Substitutions in a nanobody directed at a Puniceicoccales helix-turn-helix transcriptional regulator

The starting design was a 125-residue nanobody that sat with all three complementarity-determining regions (CDRs) against a patch of helices and loops on its target, a helix-turn-helix transcriptional regulator from Puniceicoccales. All structures and outcomes described here were predicted by a model rather than measured, and real binding may differ. Residues are numbered sequentially along each chain, not by an antibody scheme.

Target sequence: MSNFSEVVREFVQRRGLTGSQLAEDIGLSAVAVSRIVTGQSKPRQVTLSRLMKRLCTSKEEEQMLIAAYESKGVEDLPLAPIVSEAANAQAEEERVRRFMEVKAQSIAFKRSVARELDKLGIPYRQEVIEKLVVTDFLLELGERRIALECKYNLHRDLEKSVISARLIREQFHCDQVYIVVPFYDEEGDSLDCEEEIRILPLQDLAEAINLENNE

Starting nanobody sequence: QVQLQESGGGLVQAGGSLRLSCAASGHTFSIVVMGWFRQAPGKEREFVGAILWGDPGTSYADSVKDRFTISRDNAKNTVYLEMNNLKPEDTAVYYCAAADDFLSLFRDPSGYDYWGQGTQVTVSS

Here is the predicted structure of the unmutated complex.
């Protein structure tokens, strides 16, 4: 299941199109469109361009679709309700727009973390995959291996974020996994998990990396 | 290419409430963080609070925590600072600021790219 496919489905619904109408309009078979909207295939750039031309009515919608296309895959966010009633169309458009904003901001946040690592002179690898487990950043600091998981919207899914971090720690053999967030003000920073998984606000990234580098 | 306009300042009695607005225009899709700062005469510009543009995550200075609230109107590209239980020491010119990149030093004025002109808040005894 792909975040991109959910965005395509929502924009198709916003335009009042059927899958058959979309297929006809962009020059694809109905089967090809079905695979795209169900997340079974990811379109090539030519097809993406045709989808954007047919489905997007603003630069903001184009940016959202591109951001979804470039994201790393399946999201655990609640599936947006699929509603066919015209009376609910405005509410559905707003829900999809909010979803797209969060996704675009999540991509921007990852870029900001990369820029902070660059400023620190820290070598890293991005989007590292091993046996279907993906980590946003993998750092080799001397003998220590550190993973960073960027969570723009931590409060929505802390438990799933911890489960994901635990899988990353085990799969990549990390000494520490940081769940990196834009802000974290809370006095009760207790995570109900092992000490090798910690929340790390962006403001503390430089200090945390320096400490890891000294171990 | 982002313009910010504050409004809603004025004179208020101690213990009262006031809501400031910051309307953003221009390339607002690039904004990722909005901040509120304040400056009393003869003092440095001081962090008040910040909000994530895409989601309502917020951070506040300790001196205003539990009294001030930052929110965003999804429809209007507008951020609000709701100030409750105001004290004379809250008297200042209040500024909104925006950044098009996430900040490790979001409490520091130097990290923000765009600034409003400021609005005066005066809290009388």
């Amino acid at each position: 299941m792909s975040n991109f496919s959910e965005v395509v489905r929502e924009f198709v619904q916003r335009r009042g199109l059927t899958g058959s109408q979309l297929a006809e309009d962009i020059g694809l078979s109905a089967v090809a469109v079905s695979r795209i909207v169900t997340g079974q295939s990811k379109p090539r750039q030519v097809t993406l361009s045709r989808l954007m031309k047919r489905l997007c009515t603003s630069k903001e919608e184009e940016q959202m679709l591109i951001a979804a296309y470039e994201s790393k895959g399946v999201e655990d966010l609640p599936l947006a309700p699929i509603v066919s009633e015209a009376a609910n169309a405005q509410a559905e458009e707003e829900r999809v727009r909010r979803f797209m904003e969060v996704k675009a901001q999540s991509i921007a946040f990852k870029r900001s973390v990369a820029r902070e690592l660059d400023k620190l002179g820290i070598p890293y690898r991005q989007e590292v995959i091993e046996k279907l487990v993906v980590t946003d950043f993998l750092l080799e600091l001397g003998e220590r291996r550190i993973a960073l998981e960027c969570k723009y919207n931590l409060h929505r899914d802390l438990e799933k974020s911890v489960i994901s971090a635990r899988l990353i720690r085990e799969q990549f053999h990390c000494d520490q996994v940081y769940i990196v967030v834009p802000f974290y003000d809370e006095e009760g920073d207790s995570l109900d998990c092992e000490e090798e998984i910690r929340i790390l606000p962006l403001q503390d990234l430089a200090e945390a990396i320096n400490l890891e580098n000294n171990e | 290419q982002v313009q910010l306009q504050e409004s809603g300042g004025g004179l208020v009695q101690a213990g009262g409430s006031l809501r400031l607005s910051c309307a953003a225009s221009g390339h607002t899709f690039s904004i990722v963080v909005m901040g509120w700062f304040r400056q009393a005469p003869g003092k440095e510009r001081e962090f008040v609070g910040a909000i994530l543009w895409g989601d309502p995550g917020t951070s506040y200075a300790d001196s205003v925590k539990d009294r001030f609230t930052i929110s965003r109107d999804n429809a209007k590209n507008t951020v609000y600072l709701e100030m409750n239980n105001l004290k004379p020491e809250d008297t200042a010119v209040y500024y909104c600021a925006a950044a098009d990149d996430f900040l490790s030093l979001f409490r520091d004025p130097s990290g923000y790219d765009y600034w409003g002109q400021g609005t005066q808040v005066t809290v009388s005894s």

In CDR3, F102 lay against target residues A108, F109, S112, Y152 and P182, while D101 paired with target R115. In CDR2, L52 rested on target Y152, P182 and F183, and D55 hydrogen-bonded to target Y152 and N153. CDR1 met target Q105 through I31 and V32, and framework residues R72 and N74 reached target E101 and R98, respectively.

The first round changed three CDR3 residues: F to Y at position 102, L to T at position 103 and S to P at position 104. The variant was predicted to bind far worse and could not be placed reliably on the target. A hydroxyl on the closely surrounded F102 ring, or a rigid proline where S104 had met target L202, might have disturbed the loop, but the substitutions could not be judged separately.

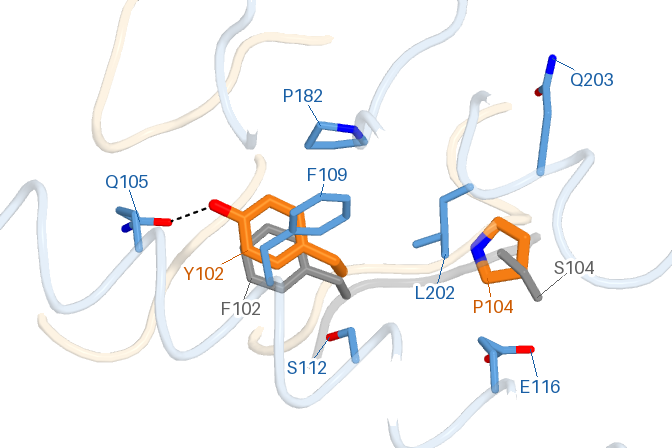
F to Y at position 102 and S to P at position 104 near target F109, S112 and L202, with old side chains gray, new ones orange and target residues blue. In every panel, a dashed line is a polar contact in that particular model; the description keeps to bonds found in a majority of the models.

In the second round, S to F at position 59 in CDR2 made predicted binding much worse. Serine had rested against target F183, and its replacement left no dependable model of the complex. Although aromatic rings often pack well together, this site probably lacked room for another.

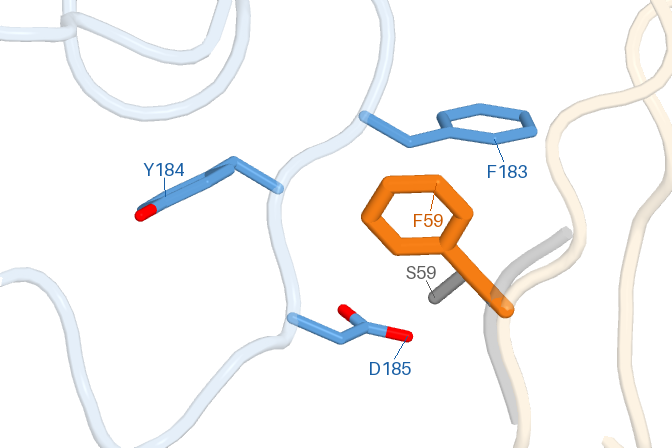
S to F at position 59, overlaid on the earlier design's pose beside target F183, Y184 and D185.

The third round combined I to F at position 51, D to S at position 55 and S to A at position 59, all in CDR2, and was also predicted to bind far worse. I51 had only grazed target F183, whereas D55 had bonded to target Y152 and N153. Shortening D55 may have mattered, but the new arrangement was too uncertain to tell.

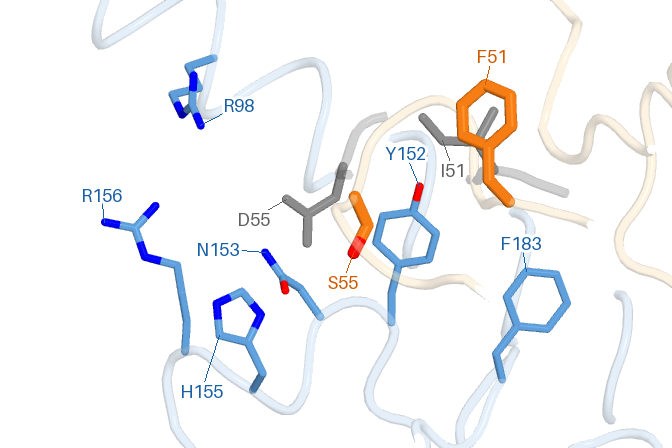
D to S at position 55 and I to F at position 51, with target Y152, N153 and F183.

The fourth round introduced T to Y at position 58 and S to I at position 59 in CDR2, with D to T at position 101 in CDR3. This variant was predicted to bind about as well as the starting design and was not kept. Isoleucine preserved the packing against target F183, which tyrosine merely brushed. T101 lost the bonds to target S112 and R115, and the links from binder D55 to target Y152 and from binder S104 to target L202 also diminished. New packing of binder L103 against target E116 and L202 may have compensated.

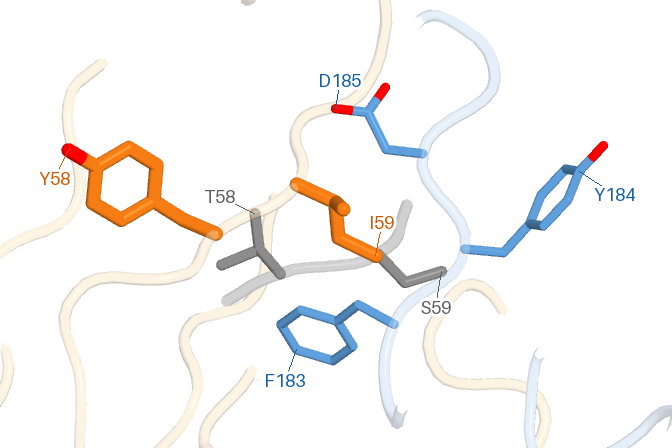
S to I at position 59 and T to Y at position 58, beside target F183, Y184 and D185.

With D to E at position 55, the fifth round gave a nanobody predicted to bind far worse. No trustworthy pose remained in place of the one in which aspartate had met target Y152 and N153. Since glutamate keeps the charge, its extra length was the likely difficulty.

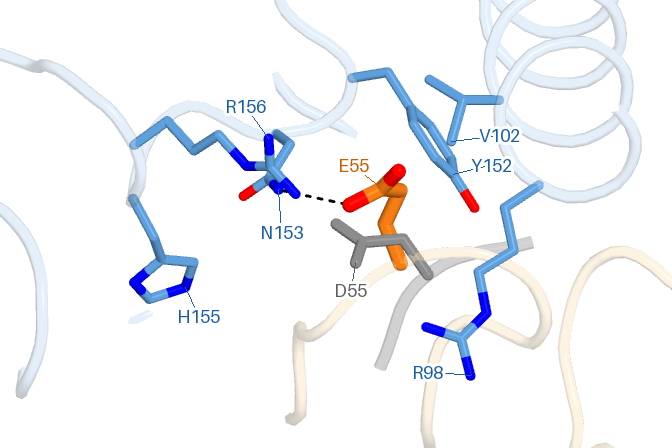
D to E at position 55, with target R98, Y152 and N153.

The sixth round changed R to S at position 107 in CDR3, and predicted binding was much worse. Arginine had made only glancing contact with target Q203, and the variant's placement was unresolved, so the contacts did not explain the loss.

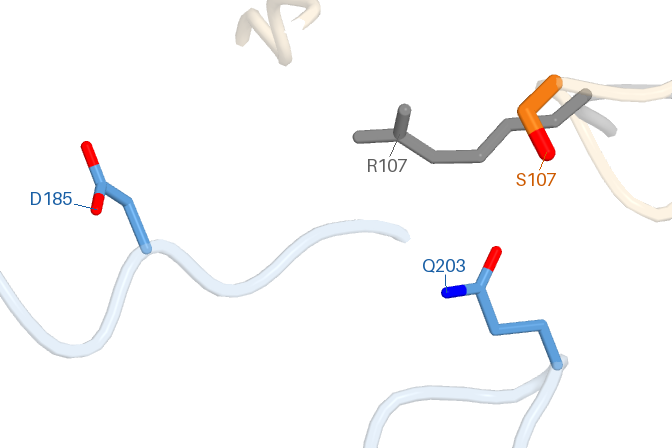
R to S at position 107, near target D185 and Q203.

The seventh round joined D to L at position 55 with F to Y at position 102 and S to W at position 104. The result was predicted to bind far worse, with no reliable binding geometry. Leucine could not supply aspartate's hydrogen bond to target N153, and the larger CDR3 side chains may have crowded target F109 and L202.

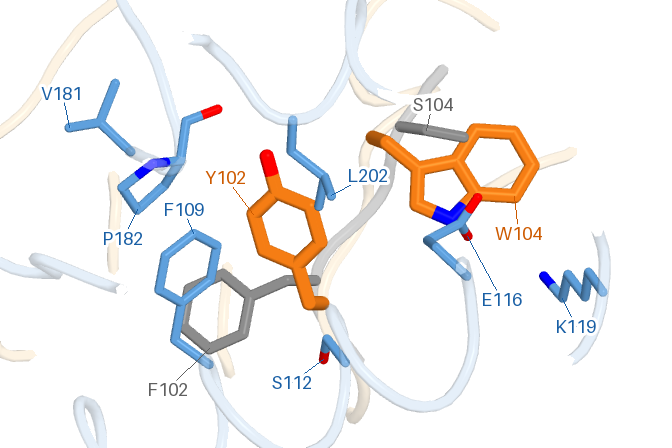
F to Y at position 102 and S to W at position 104, overlaid on the earlier design's pose near target F109, S112 and L202.

In the eighth round, I to E at position 31, S to A at position 59 and F to W at position 102 altered every CDR and made predicted binding far worse. The original residues had touched target Q105, F183 and the surface around F109, respectively, but the new contacts could not be established. Tryptophan may have been too bulky, although its effect was not isolated.

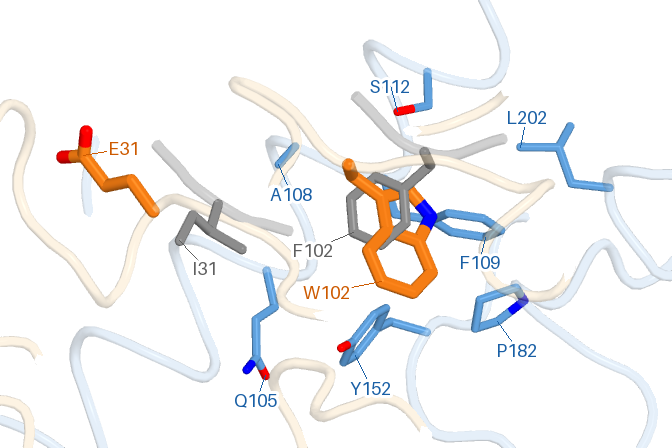
F to W at position 102 and I to E at position 31, with target Q105, F109 and Y152.

The ninth round made the substitutions F to S at position 29 in CDR1, D to S at position 55 in CDR2 and A to S at position 99 in CDR3. The variant was predicted to bind worse, and its position on the target was uncertain. Of the replaced residues, only D55 had consistently touched the target, though F29 and A99 may have supported the loops from within. The starting design remained the best design so far.

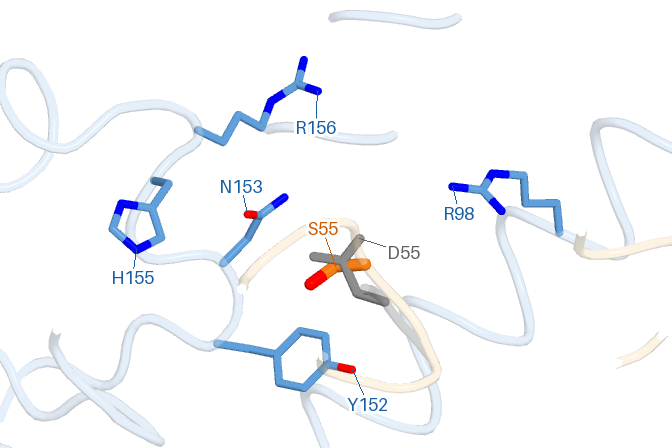
D to S at position 55, near target Y152, N153 and H155.

The tenth round changed G to V at position 54 and D to T at position 55 in CDR2, and Y to W at position 112 in CDR3. This nanobody was predicted to bind better and became the best design so far. V54 kept glycine's backbone hydrogen bond to target R98, lost the one to Y152, and added packing against target E101, V102 and Q105. T55 lay against target Y152 and N153, retaining the backbone bond to Y152 and trading the hydrogen bond to N153 for another to Y152. Neither aromatic residue at position 112 engaged the target steadily.

Elsewhere, binder L105 settled against target P182 and F183, and binder F106 exchanged target F183 for E116, while binder R72 lost its salt bridge and S104 its packing. The small branched side chains in CDR2 plausibly fitted the surface more closely, but the gain belonged to the combination.

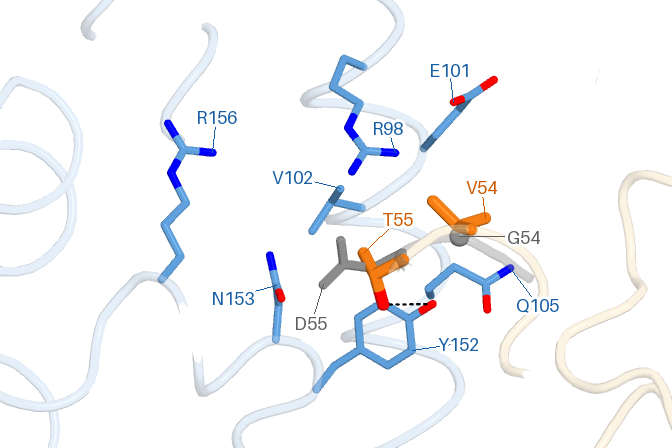
D to T at position 55 and G to V at position 54, with target E101, V102, Q105 and Y152.

On this new background, the eleventh round changed D to G at position 101, which was predicted to bind worse. Aspartate had hydrogen-bonded to target S112 and formed a salt bridge with R115, whereas glycine scarcely reached S112. Binder L105 and F106 also lost packing, and gains elsewhere, including a hydrogen bond from binder S104 to target E116, apparently fell short. Both the missing charge and a more flexible loop could have contributed.

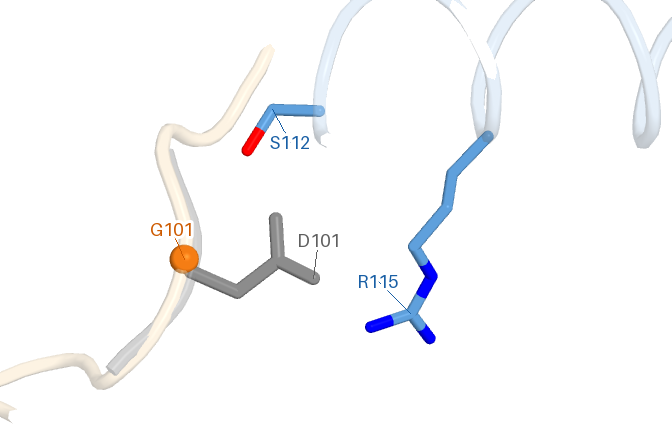
D to G at position 101, beside target S112 and R115.

The twelfth round combined V to T at position 54, T to F at position 58 and L to T at position 103. Predicted binding was far worse, and no convincing complex emerged. V54 had rested on the target helix around V102, and L103 on target S112 and E116, so polar replacements may have weakened both patches. Added bulk at position 58, near target F183, could not be excluded as a cause.

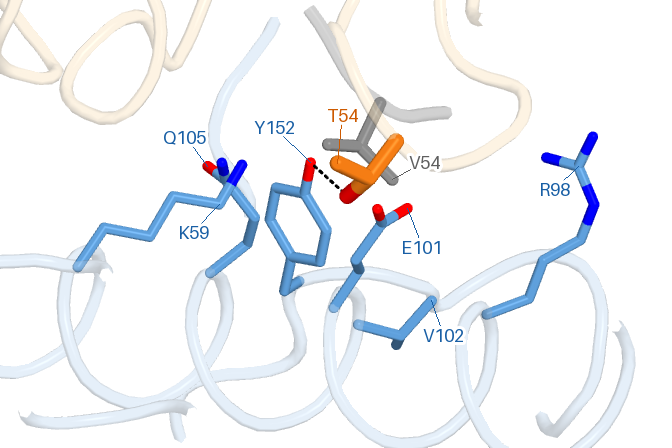
V to T at position 54, with target E101, V102 and Q105.

In the thirteenth round, F to K at position 106 in CDR3 gave a design predicted to bind far better, and it was carried forward. Phenylalanine had lain against target E116, L202 and Q203. Lysine gave up L202 and Q203 but packed along E116 and formed a salt bridge with it. A flexible, positively charged side chain seemed to suit this acidic residue much better than a nonpolar ring, even though binder T55 lost its backbone bond to target Y152.

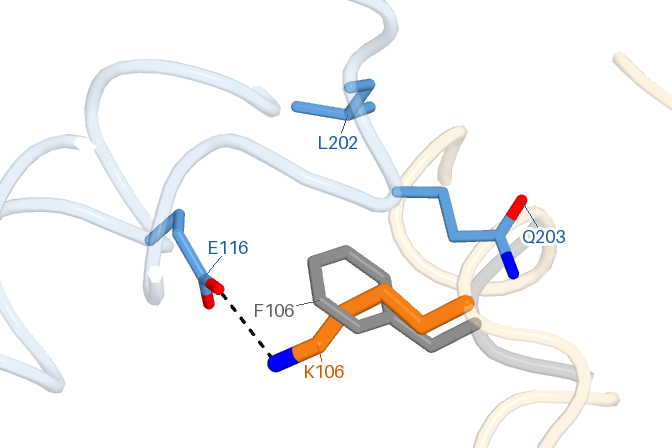
F to K at position 106, with target E116, L202 and Q203.

The fourteenth round, W to T at position 53 in CDR2, left predicted binding essentially unchanged, and tryptophan was retained. It had made no lasting target contact, and threonine only skimmed target Q105. Binder T55 recovered contacts with target Y152 and N153 while binder I31 lost its backbone bond to Q105, changes that may have cancelled out.

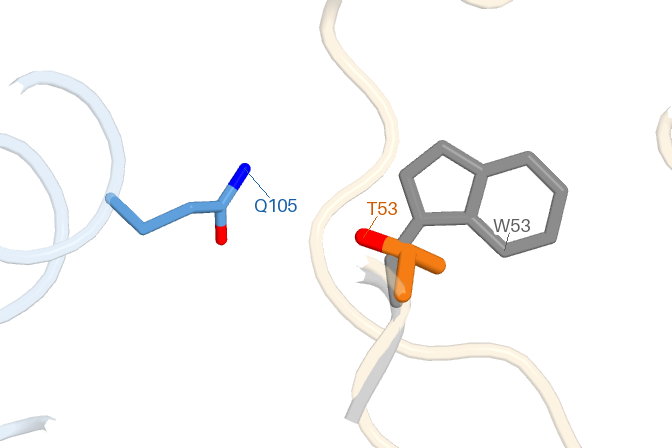
W to T at position 53, near target Q105.

The fifteenth round brought F to Y at position 29 and I to T at position 31 in CDR1, with S to T at position 59 in CDR2. Predicted to bind better, the variant became the best design so far. T31 kept the backbone bond to target Q105, T59 stayed against target F183, and position 29 still had no stable target contact. Binder T55 regained its backbone bond to target Y152, which may have helped, but the contacts singled out none of the substitutions.

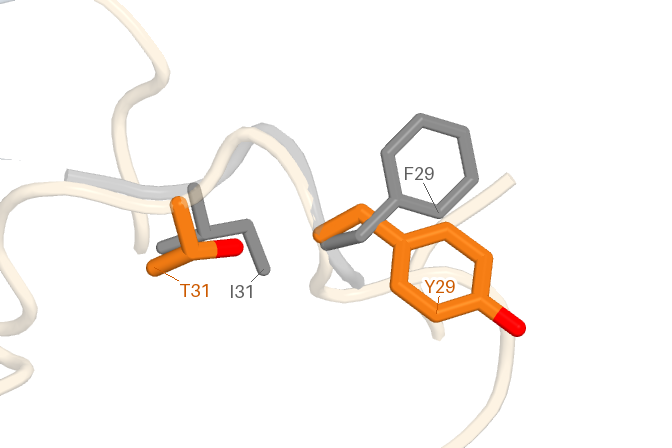
I to T at position 31 and F to Y at position 29, with no target residue near enough to be drawn.

The sixteenth round changed F to Q at position 102, and the variant was predicted to bind far worse. The ring had nestled among target A108, F109, S112 and Y152, and with glutamine the nanobody could no longer be positioned with confidence. A polar amide was probably a poor match for this largely nonpolar site.

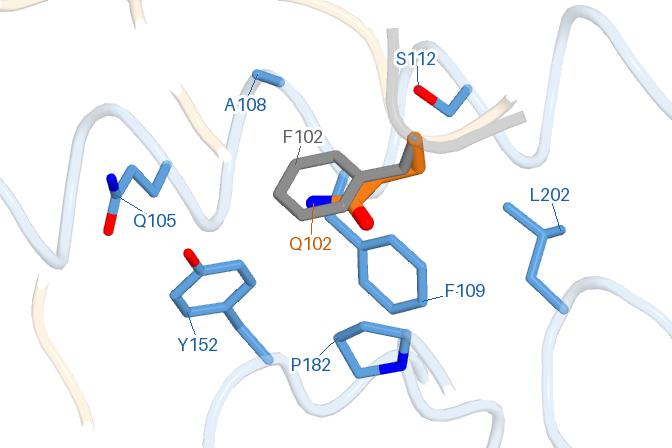
F to Q at position 102, among target A108, F109, S112 and Y152.

The best design overall came from the fifteenth round and carried Y29, T31, V54, T55, T59, K106 and W112. It was predicted to bind far better than the starting nanobody, with a confidently modelled interface.

Final nanobody sequence: QVQLQESGGGLVQAGGSLRLSCAASGHTYSTVVMGWFRQAPGKEREFVGAILWVTPGTTYADSVKDRFTISRDNAKNTVYLEMNNLKPEDTAVYYCAAADDFLSLKRDPSGWDYWGQGTQVTVSS

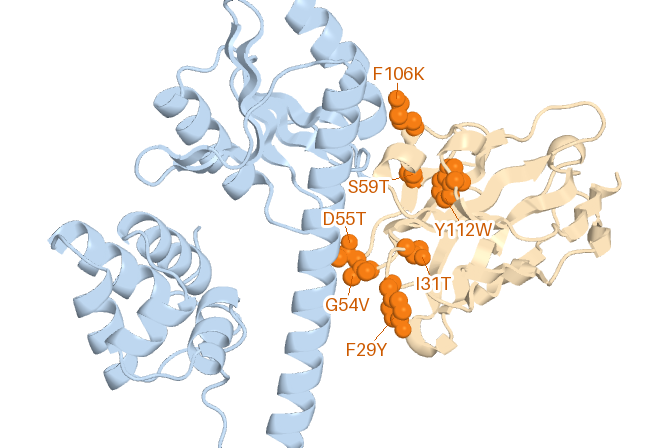
The final complex, with the target pale blue, the nanobody pale orange and side chains that differ from the start as orange spheres.

Taken together, the predictions favored a binder with nonpolar packing flanked by matched charges. In CDR3, this meant phenylalanine at position 102 against target F109 and Y152, aspartate at 101 facing target R115, and lysine at 106 facing target E116, the clearest individual gain. Leucines at 103 and 105 added packing. In CDR2, the favored design had leucine at 52 over target Y152, P182 and F183, valine at 54 against the target helix, and threonines at 55 and 59 beside target Y152 and F183, although the valine and threonines were introduced only in combinations. CDR1 held target Q105 through a backbone bond at 31 and valine at 32. The predictions argued against glutamate at 55, phenylalanine at 59, glycine at 101 and serine at 107, and every variant that replaced F102 was predicted to bind far worse.